# Binding a Marivirga sigma-24 subunit

A phenylalanine on one of the target's helices sits beneath several nonpolar side chains of the starting design, an 86-residue minibinder. Around it lies a patch edged by lysines and an arginine, and a second, partly hydrophobic patch meets the binder's first two helices. The target is an ECF-subfamily RNA polymerase sigma-24 subunit from Marivirga, or possibly one domain of it.

Target sequence: MKQKLIQQFYQDYQEKLIKFAFALMRSQENAEEAVHNVFRRLWASDKLSEIEKPYPYLIQCTKFEAYAILAQEKKQKEVNLQFLKSEAEEKRLVETNENRLIQLRTAIDSLPPKCKKIMRLKVDDGLTHREISDYLKLSKKTVENQVTIAIKKIKKYLSDH

Starting binder: MKELYRTLFMIAFDSKSEEILELALSILFSNLTPEEASRMANAFFVIMDELDIDDEDAVEAIRQLFSDLSKEDVDLLIDAFLEYRR

Backbone model:
């Protein structure tokens, strides 16, 4: 009875959980190991009957197993190097993230005039497409088209830099 | 600043851009590396697009994915997600 229930759970969720684990781990082998560890623990416990929402619960378990594997890999690599993140490294991370905001603003500033005006209203003033349509006296379709163009150009800019 | 993050999230969702979502996450969660933010952005899109789950379960799954981060900041992401799904 428990074995059949776990087999059904495995069949229903395994492939989807592996996709999720792969997104976190970028290794098919590690993703499969993480998901197999999830079901191994479910077999060892009585929690299966208590699960009301399978996806949120299994995502939690899969994240835990994925991070455990990644942490062990990082620990092995760090044995050869100093491994604690310093205050200087954290400061550098904050500065890198600030530079990425500057890149976004630069990408917006490089847009054609109509795209740029619309995106500045969205980003700086928080306007919806309807509000922009009303403010600029443009059709809703025109605003939508310009946002699509802008997104495409911003994605290309960020990809190139 | 709430409006900037909401706008970035909405752009990322509409364009399905992992790069824009990664940028938004790295700015919002200042202690994430770009690599960590990229992995979390990829995992977020798996939840949103590939698991075929309802919005209530998706919200809870997103909370579990980001459970180690500030709840107030994760709520900004969740609010944008729910706005997008309407």
């Amino acid at each position: 009875m428990k074995q059949k229930l776990i087999q059904q759970f495995y069949q229903d969720y395994q492939e989807k959980l592996i996709k999720f684990a792969f997104a976190l781990m970028r290794s098919q082998e590690n993703a499969e190991e993480a998901v197999h560890n999830v079901f191994r623990r479910l077999w060892a416990s009585d929690k299966l009957s208590e699960i009301e929402k399978p996806y949120p619960y299994l995502i939690q378990c899969t994240k835990f197993e994925a991070y455990a594997i990644l942490a062990q890999e990082k620990k092995q690599k760090e044995v050869n190097l100093q491994f604690l993140k310093s205050e200087a490294e954290e400061k550098r991370l904050v500065e890198t993230n600030e530079n990425r905001l500057i890149q976004l603003r630069t990408a917006i500033d490089s847009l054609p005039p109509k795209c740029k005006k619309i995106m500045r209203l969205k980003v700086d003033d928080g306007l919806t497409h309807r509000e922009i349509s009303d403010y600029l006296k443009l059709s809703k379709k025109t605003v939508e088209n310009q946002v699509t163009i802008a997104i495409k150009k911003i994605k290309k800019y960020l990809s190139d830099h | 600043m709430k409006e900037l993050y909401r706008t970035l999230f909405m752009i990322a969702f509409d364009s399905k851009s992992e790069e824009i979502l990664e940028l938004a996450l790295s700015i919002l969660f200042s202690n994430l590396t770009p690599e960590e933010a990229s992995r979390m952005a990829n995992a977020f899109f798996v939840i949103m697009d590939e698991l075929d789950i309802d919005d209530e379960d998706a919200v809870e799954a997103i909370r579990q994915l980001f459970s180690d981060l500030s709840k107030e900041d994760v709520d900004l992401l969740i609010d944008a997600f729910l706005e997008y799904r309407r």

All structures and binding effects here are computed estimates, untested by experiment. Every change is in the binder, and each variant is compared with the parent sequence, the best design up to that point.

## 1. L23I

If L23I is introduced, the predicted verdict for binding is no change. The helix 2 leucine rests against target R100 and L104; isoleucine keeps R100 and trades L104 for L158. One leucine partner replaces another, which may explain the tie. The parent sequence stays.

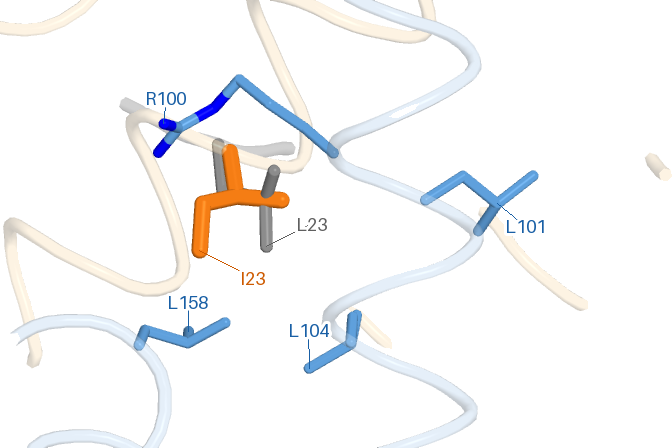
L23I near target R100, L101, L104 and L158, with the old side chain gray, the new one orange and target residues blue. Only one of the repeated predictions is pictured each time, with dashes for its possible hydrogen bonds; the text follows the consensus of the predictions, so the two can differ.

## 2. F29I, I53L and L65Y

Computed for F29I, I53L and L65Y: far weaker binding, with no reliable placement of the binder. In the parent sequence, loop residue F29 has no steady contact, I53 lies against target Y55, and L65 in helix 4 meets target F20. A larger, more polar tyrosine may fit poorly beside F20, though the changes cannot be separated. None is kept.

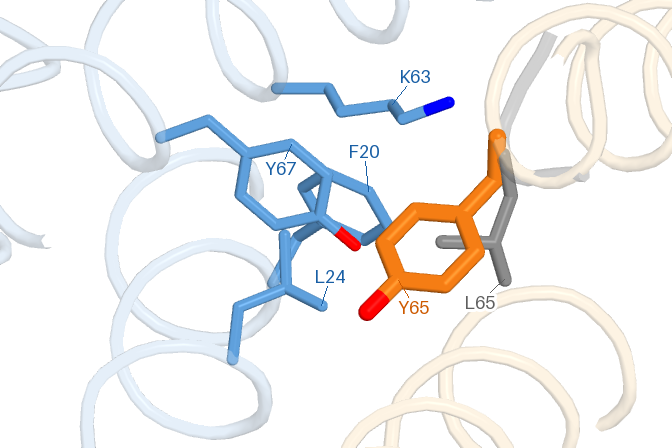
L65Y laid onto the earlier pose, near target F20, L24, K63 and Y67.

## 3. A43M and V46M

If A43M and V46M are tested, they should come out far behind the parent sequence. On helix 3, A43 contacts target F20 and L24, and V46 contacts target K19 and F20. The variant has no dependable bound arrangement, perhaps because long methionines hold the helix away from a surface that short side chains fit closely. Both are dropped.

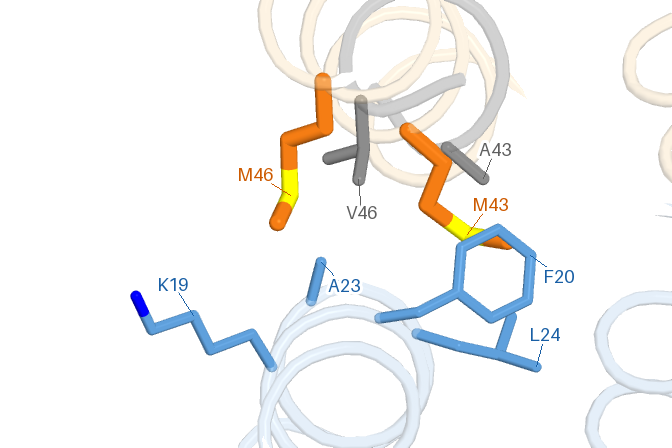
A43M and V46M near target K19, F20, A23 and L24.

## 4. E50L, D57N and A61V

With E50L, D57N and A61V, the predicted verdict is severe impairment, and the binder's position becomes uncertain. Leucine cannot keep the salt bridge from loop residue E50 to target K19. In helix 4, asparagine removes a charge beside target P56, and valine adds bulk where A61 meets target I59. Any of these could contribute, and none is kept.

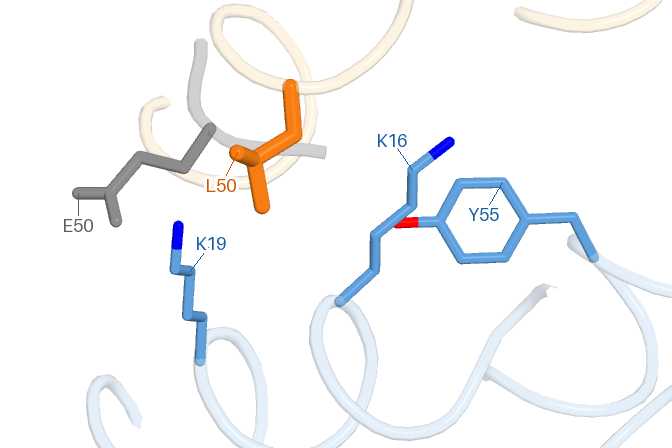
E50L near target K16, K19 and Y55.

## 5. T33Y

Computed for T33Y: essentially unaltered binding. The loop threonine touches target L93, and the longer tyrosine also reaches K85. Binder R39 gains a hydrogen bond to the backbone of target M25, while binder E50 loses its salt bridge to target K19. Gains and losses may cancel, and the parent sequence stands.

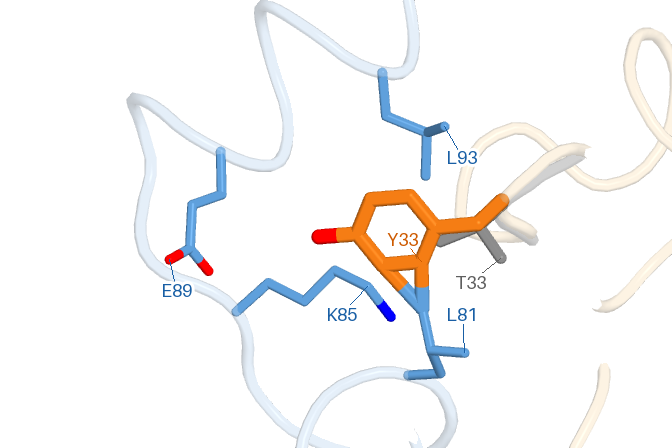
T33Y near target L81, K85, E89 and L93.

## 6. D57I and F66W

If D57I and F66W are tested, they should finish far behind the parent sequence, so neither is kept. Isoleucine retains the aspartate's contact with target P56 and adds Y55, while either aromatic at 66 only grazes target K63. Binder A61 moves from target I59 to Y55 and P56. These contacts do not explain so large a drop, though losing an acid near target K53 might matter.

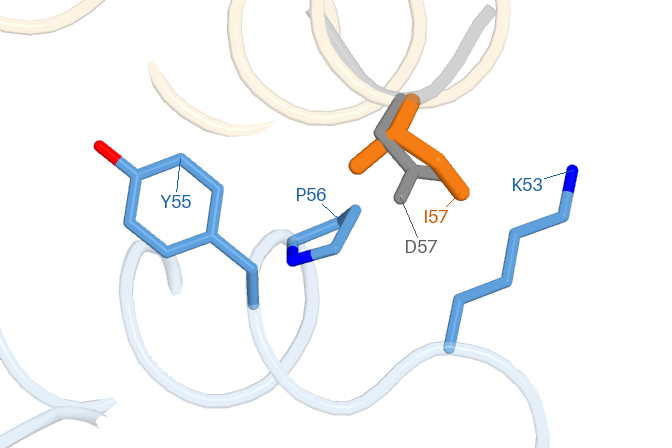
D57I near target K53, Y55 and P56, with the old binder laid onto the new pose.

## 7. E3N

If E3N is introduced, the predicted verdict is improvement. The helix 1 glutamate has no steady contact, whereas asparagine settles against target V123 and G126. Binder L4 also gains V123, and binder D57 reaches target K53. Target D124 and D125 are nearby, so removing a negative charge plausibly lets the helix approach. This variant becomes the parent sequence.

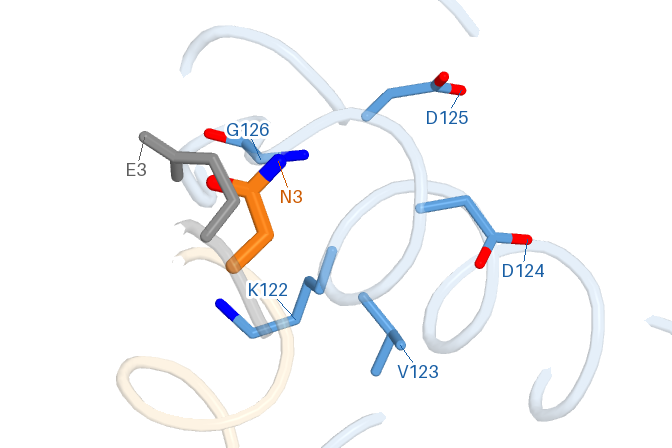
E3N near target K122, V123, D124, D125 and G126.

## 8. N42A and Q64E

Computed for N42A and Q64E: tighter binding. Position 42 in helix 3 still meets target A23, and position 64 in helix 4 keeps its contact with target Q60 and its backbone hydrogen bond to K63. Binder E60 gains a salt bridge to target K53. Alanine may suit its small nonpolar partner, and extra negative charge may suit the lysine-rich surroundings, but neither change is isolated. Both carry forward.

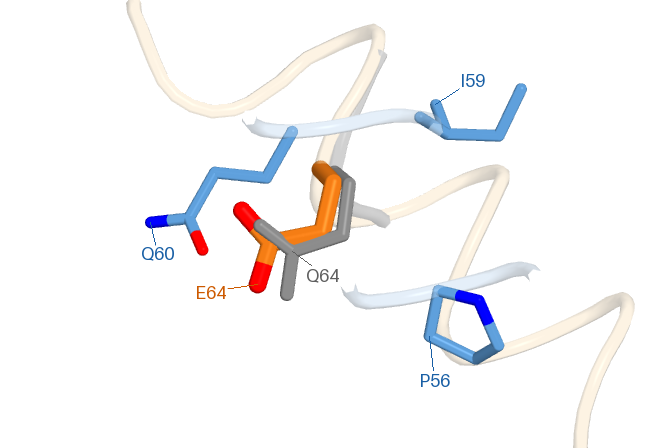
Q64E near target P56, I59 and Q60.

## 9. I27Y

If I27Y is tested, it should come out behind the parent sequence. Tyrosine meets target L101, as the helix 2 isoleucine does, and finds no new partner. Binder N3 loses target V123, binder L23 loses target L104, and binder L32 loses a backbone hydrogen bond to target N97. In this setting the ring seems to unsettle surrounding contacts, and it is not kept.

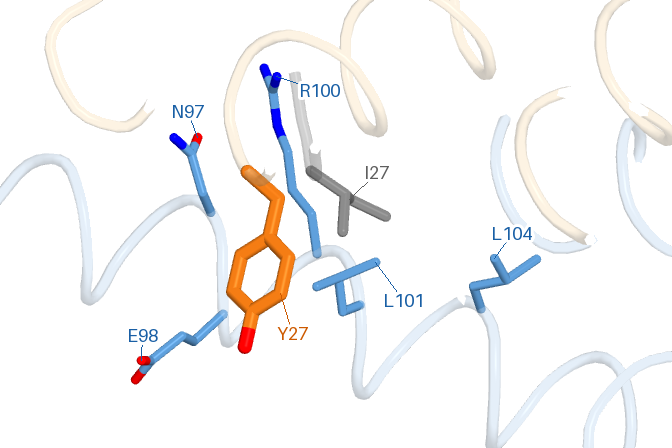
I27Y near target N97, E98, R100, L101 and L104.

## 10. P34E, R39L and A43M

With P34E, R39L and A43M, all in helix 3, the predicted verdict is severe impairment and no trustworthy complex. P34 only brushes target L93 and R100. R39 lies close to the like charge of target R26, but also hydrogen-bonds to the backbone of target L24, which a leucine side chain cannot do. A43M recurs from variant 3, strengthening the suspicion of crowding at target F20 and L24 without proving it. All are dropped.

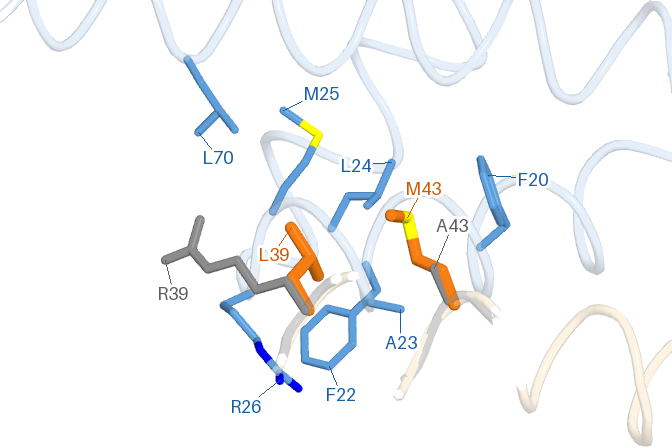
R39L and A43M laid onto the earlier pose, near target F20, A23, L24 and R26.

## 11. A42N, V46A and E64I

Computed for A42N, V46A and E64I: about the same binding. The restored asparagine still meets target A23. Alanine at 46 keeps target F20 but loses K19, while isoleucine at 64 adds target P56 to the existing contacts. Binder E50 gains a salt bridge to target K16 as binder L51 leaves K16 and Y55. These exchanges may balance, and the parent sequence remains.

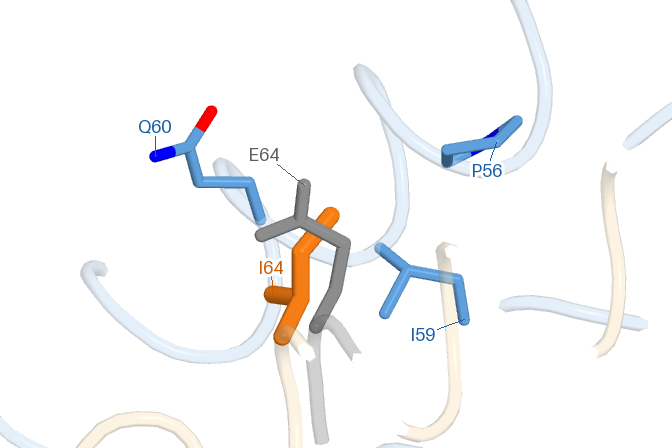
E64I near target P56, I59 and Q60.

## 12. I27V and A42I

If I27V and A42I are tested, they should trail the parent sequence, and neither is kept. The positions retain their partners, target L101 and A23 respectively. Binder E50 switches its salt bridge from target K19 to K16, binder D52 joins it, and binder L51 loses target K16 and Y55. Valine may fill too little space or isoleucine too much; the contacts do not settle which.

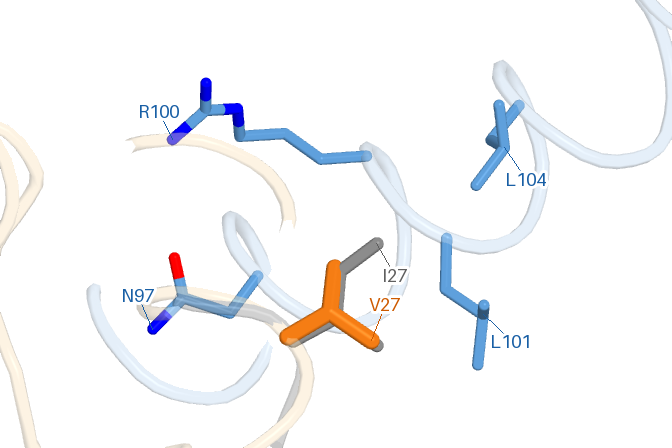
I27V near target N97, R100, L101 and L104.

## 13. I20L and F29W

With I20L and F29W, the predicted verdict is impairment. In helix 2, I20 rests against target K155, which leucine only grazes. Tryptophan at 29 loses the phenylalanine's faint contact with target N97. Both changes stay hydrophobic, so shape is a likelier cause than polarity. Both are discarded.

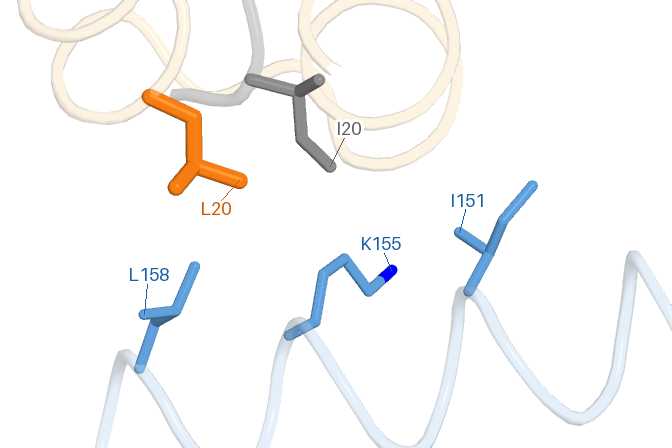
I20L near target I151, K155 and L158.

## 14. E19N and I47L

Computed for E19N and I47L: weaker binding, in a shifted pose. Position 19 in helix 2 leaves target K155 and hydrogen-bonds to the backbone of K122 and G126. Position 47 in helix 3 keeps target F20 and adds Y55 and I59. However, binder M1 loses target L101, and binder N3 loses target V123 and G126. The new contacts appear to come at the expense of the binder's N-terminal end, and the parent sequence stays.

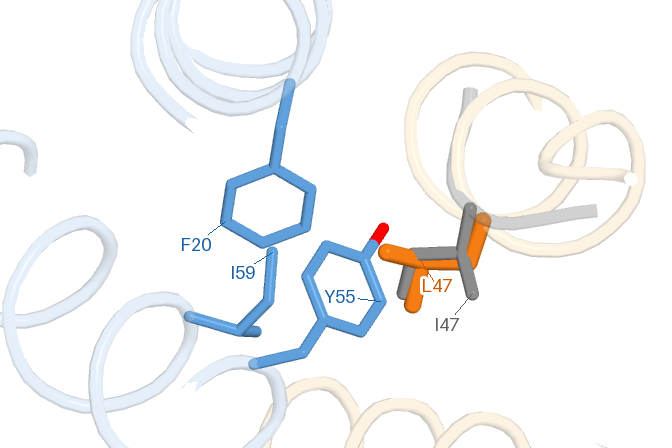
I47L near target F20, Y55 and I59, with the old binder laid onto the new pose.

## 15. E19M and E64V

If E19M and E64V are tested, they should come out level with the parent sequence, which is retained. Methionine keeps target K155 and adds L158, while valine adds target I59. Binder E50 and D52 gain salt bridges to target K16. Possibly offsetting this, binder M1 loses target L101, and binder S26 and S30 lose hydrogen bonds to target R100 and N97.

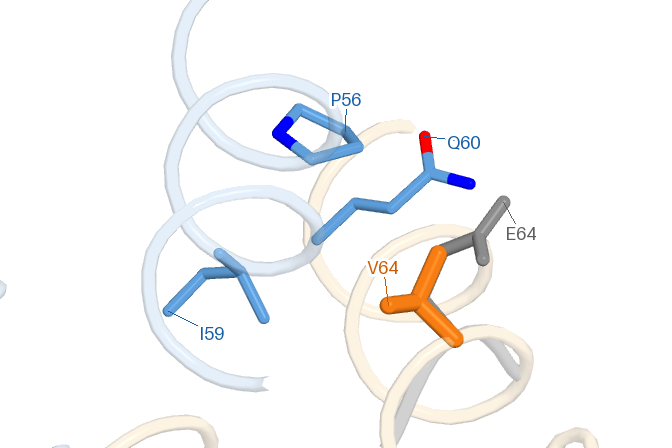
E64V near target P56, I59 and Q60.

## 16. I11Y, I27Y and K71P

If I11Y, I27Y and K71P are introduced, the predicted verdict is improvement, and all are kept. In helix 1, Y11 retains target I151 and adds T148. Y27 leaves target L101 for R100, Q103, L104 and L158, whose aliphatic portions could cradle a ring. Position 71 in helix 5 has no steady contact before or after.

Binder M1 gains target L104 and R105, and binder N3 hydrogen-bonds to the backbone of V123, though it loses G126 and binder T7 loses V123. Since I27Y alone is predicted to weaken binding, its new fit probably depends on the accompanying changes.

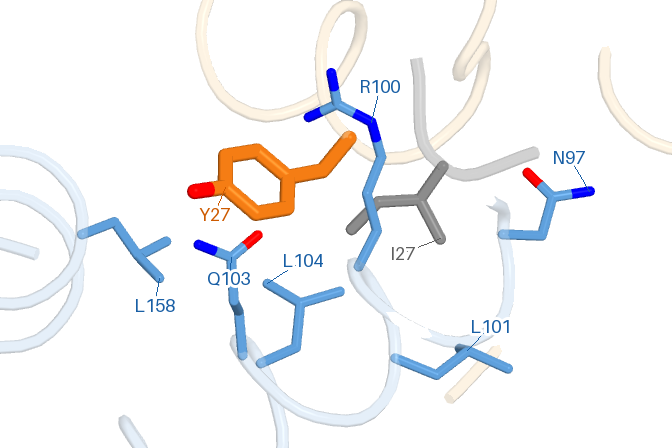
I27Y near target N97, R100, L101, Q103, L104 and L158.

## What the predictions favor

Variant 16 is the best design overall, combining E3N, I11Y, I27Y, N42A, Q64E and K71P. It has a confidently modeled interface and far better predicted binding than the starting design.

Final binder: MKNLYRTLFMYAFDSKSEEILELALSYLFSNLTPEEASRMAAAFFVIMDELDIDDEDAVEAIRELFSDLSPEDVDLLIDAFLEYRR

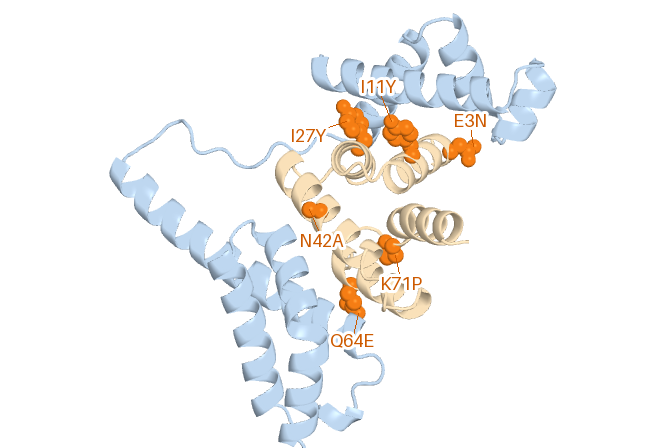
The final complex, with the target pale blue, the binder pale orange and side chains that differ from the start as orange spheres.

Around target F20, A23 and L24, the predictions favor small binder residues at 42 and 43 and aliphatic ones at 46, 47 and 65. At the edges, they favor keeping binder R39 for the backbone of target L24, and acids for the target's lysines: E50 and D52 for K16, E56 and E60 for K53, and D68 for K63. Binder position 64 appears tolerant of glutamate, isoleucine or valine.

On the second patch, they favor neutral asparagine at binder position 3 beside target V123, the only gain traced to a single change. Binder M1, L4, L8, I20 and L23 supply nonpolar contact across target L101, L104, I151, K155 and L158, with tyrosines at 11 and 27 favored only as part of the final combination.

The predictions argue against I27Y alone and, less certainly because other changes accompany them, against bulk at binder positions 43 and 65 or removal of D57. Extra contacts alone do not ensure tighter predicted binding, especially when established ones are lost elsewhere.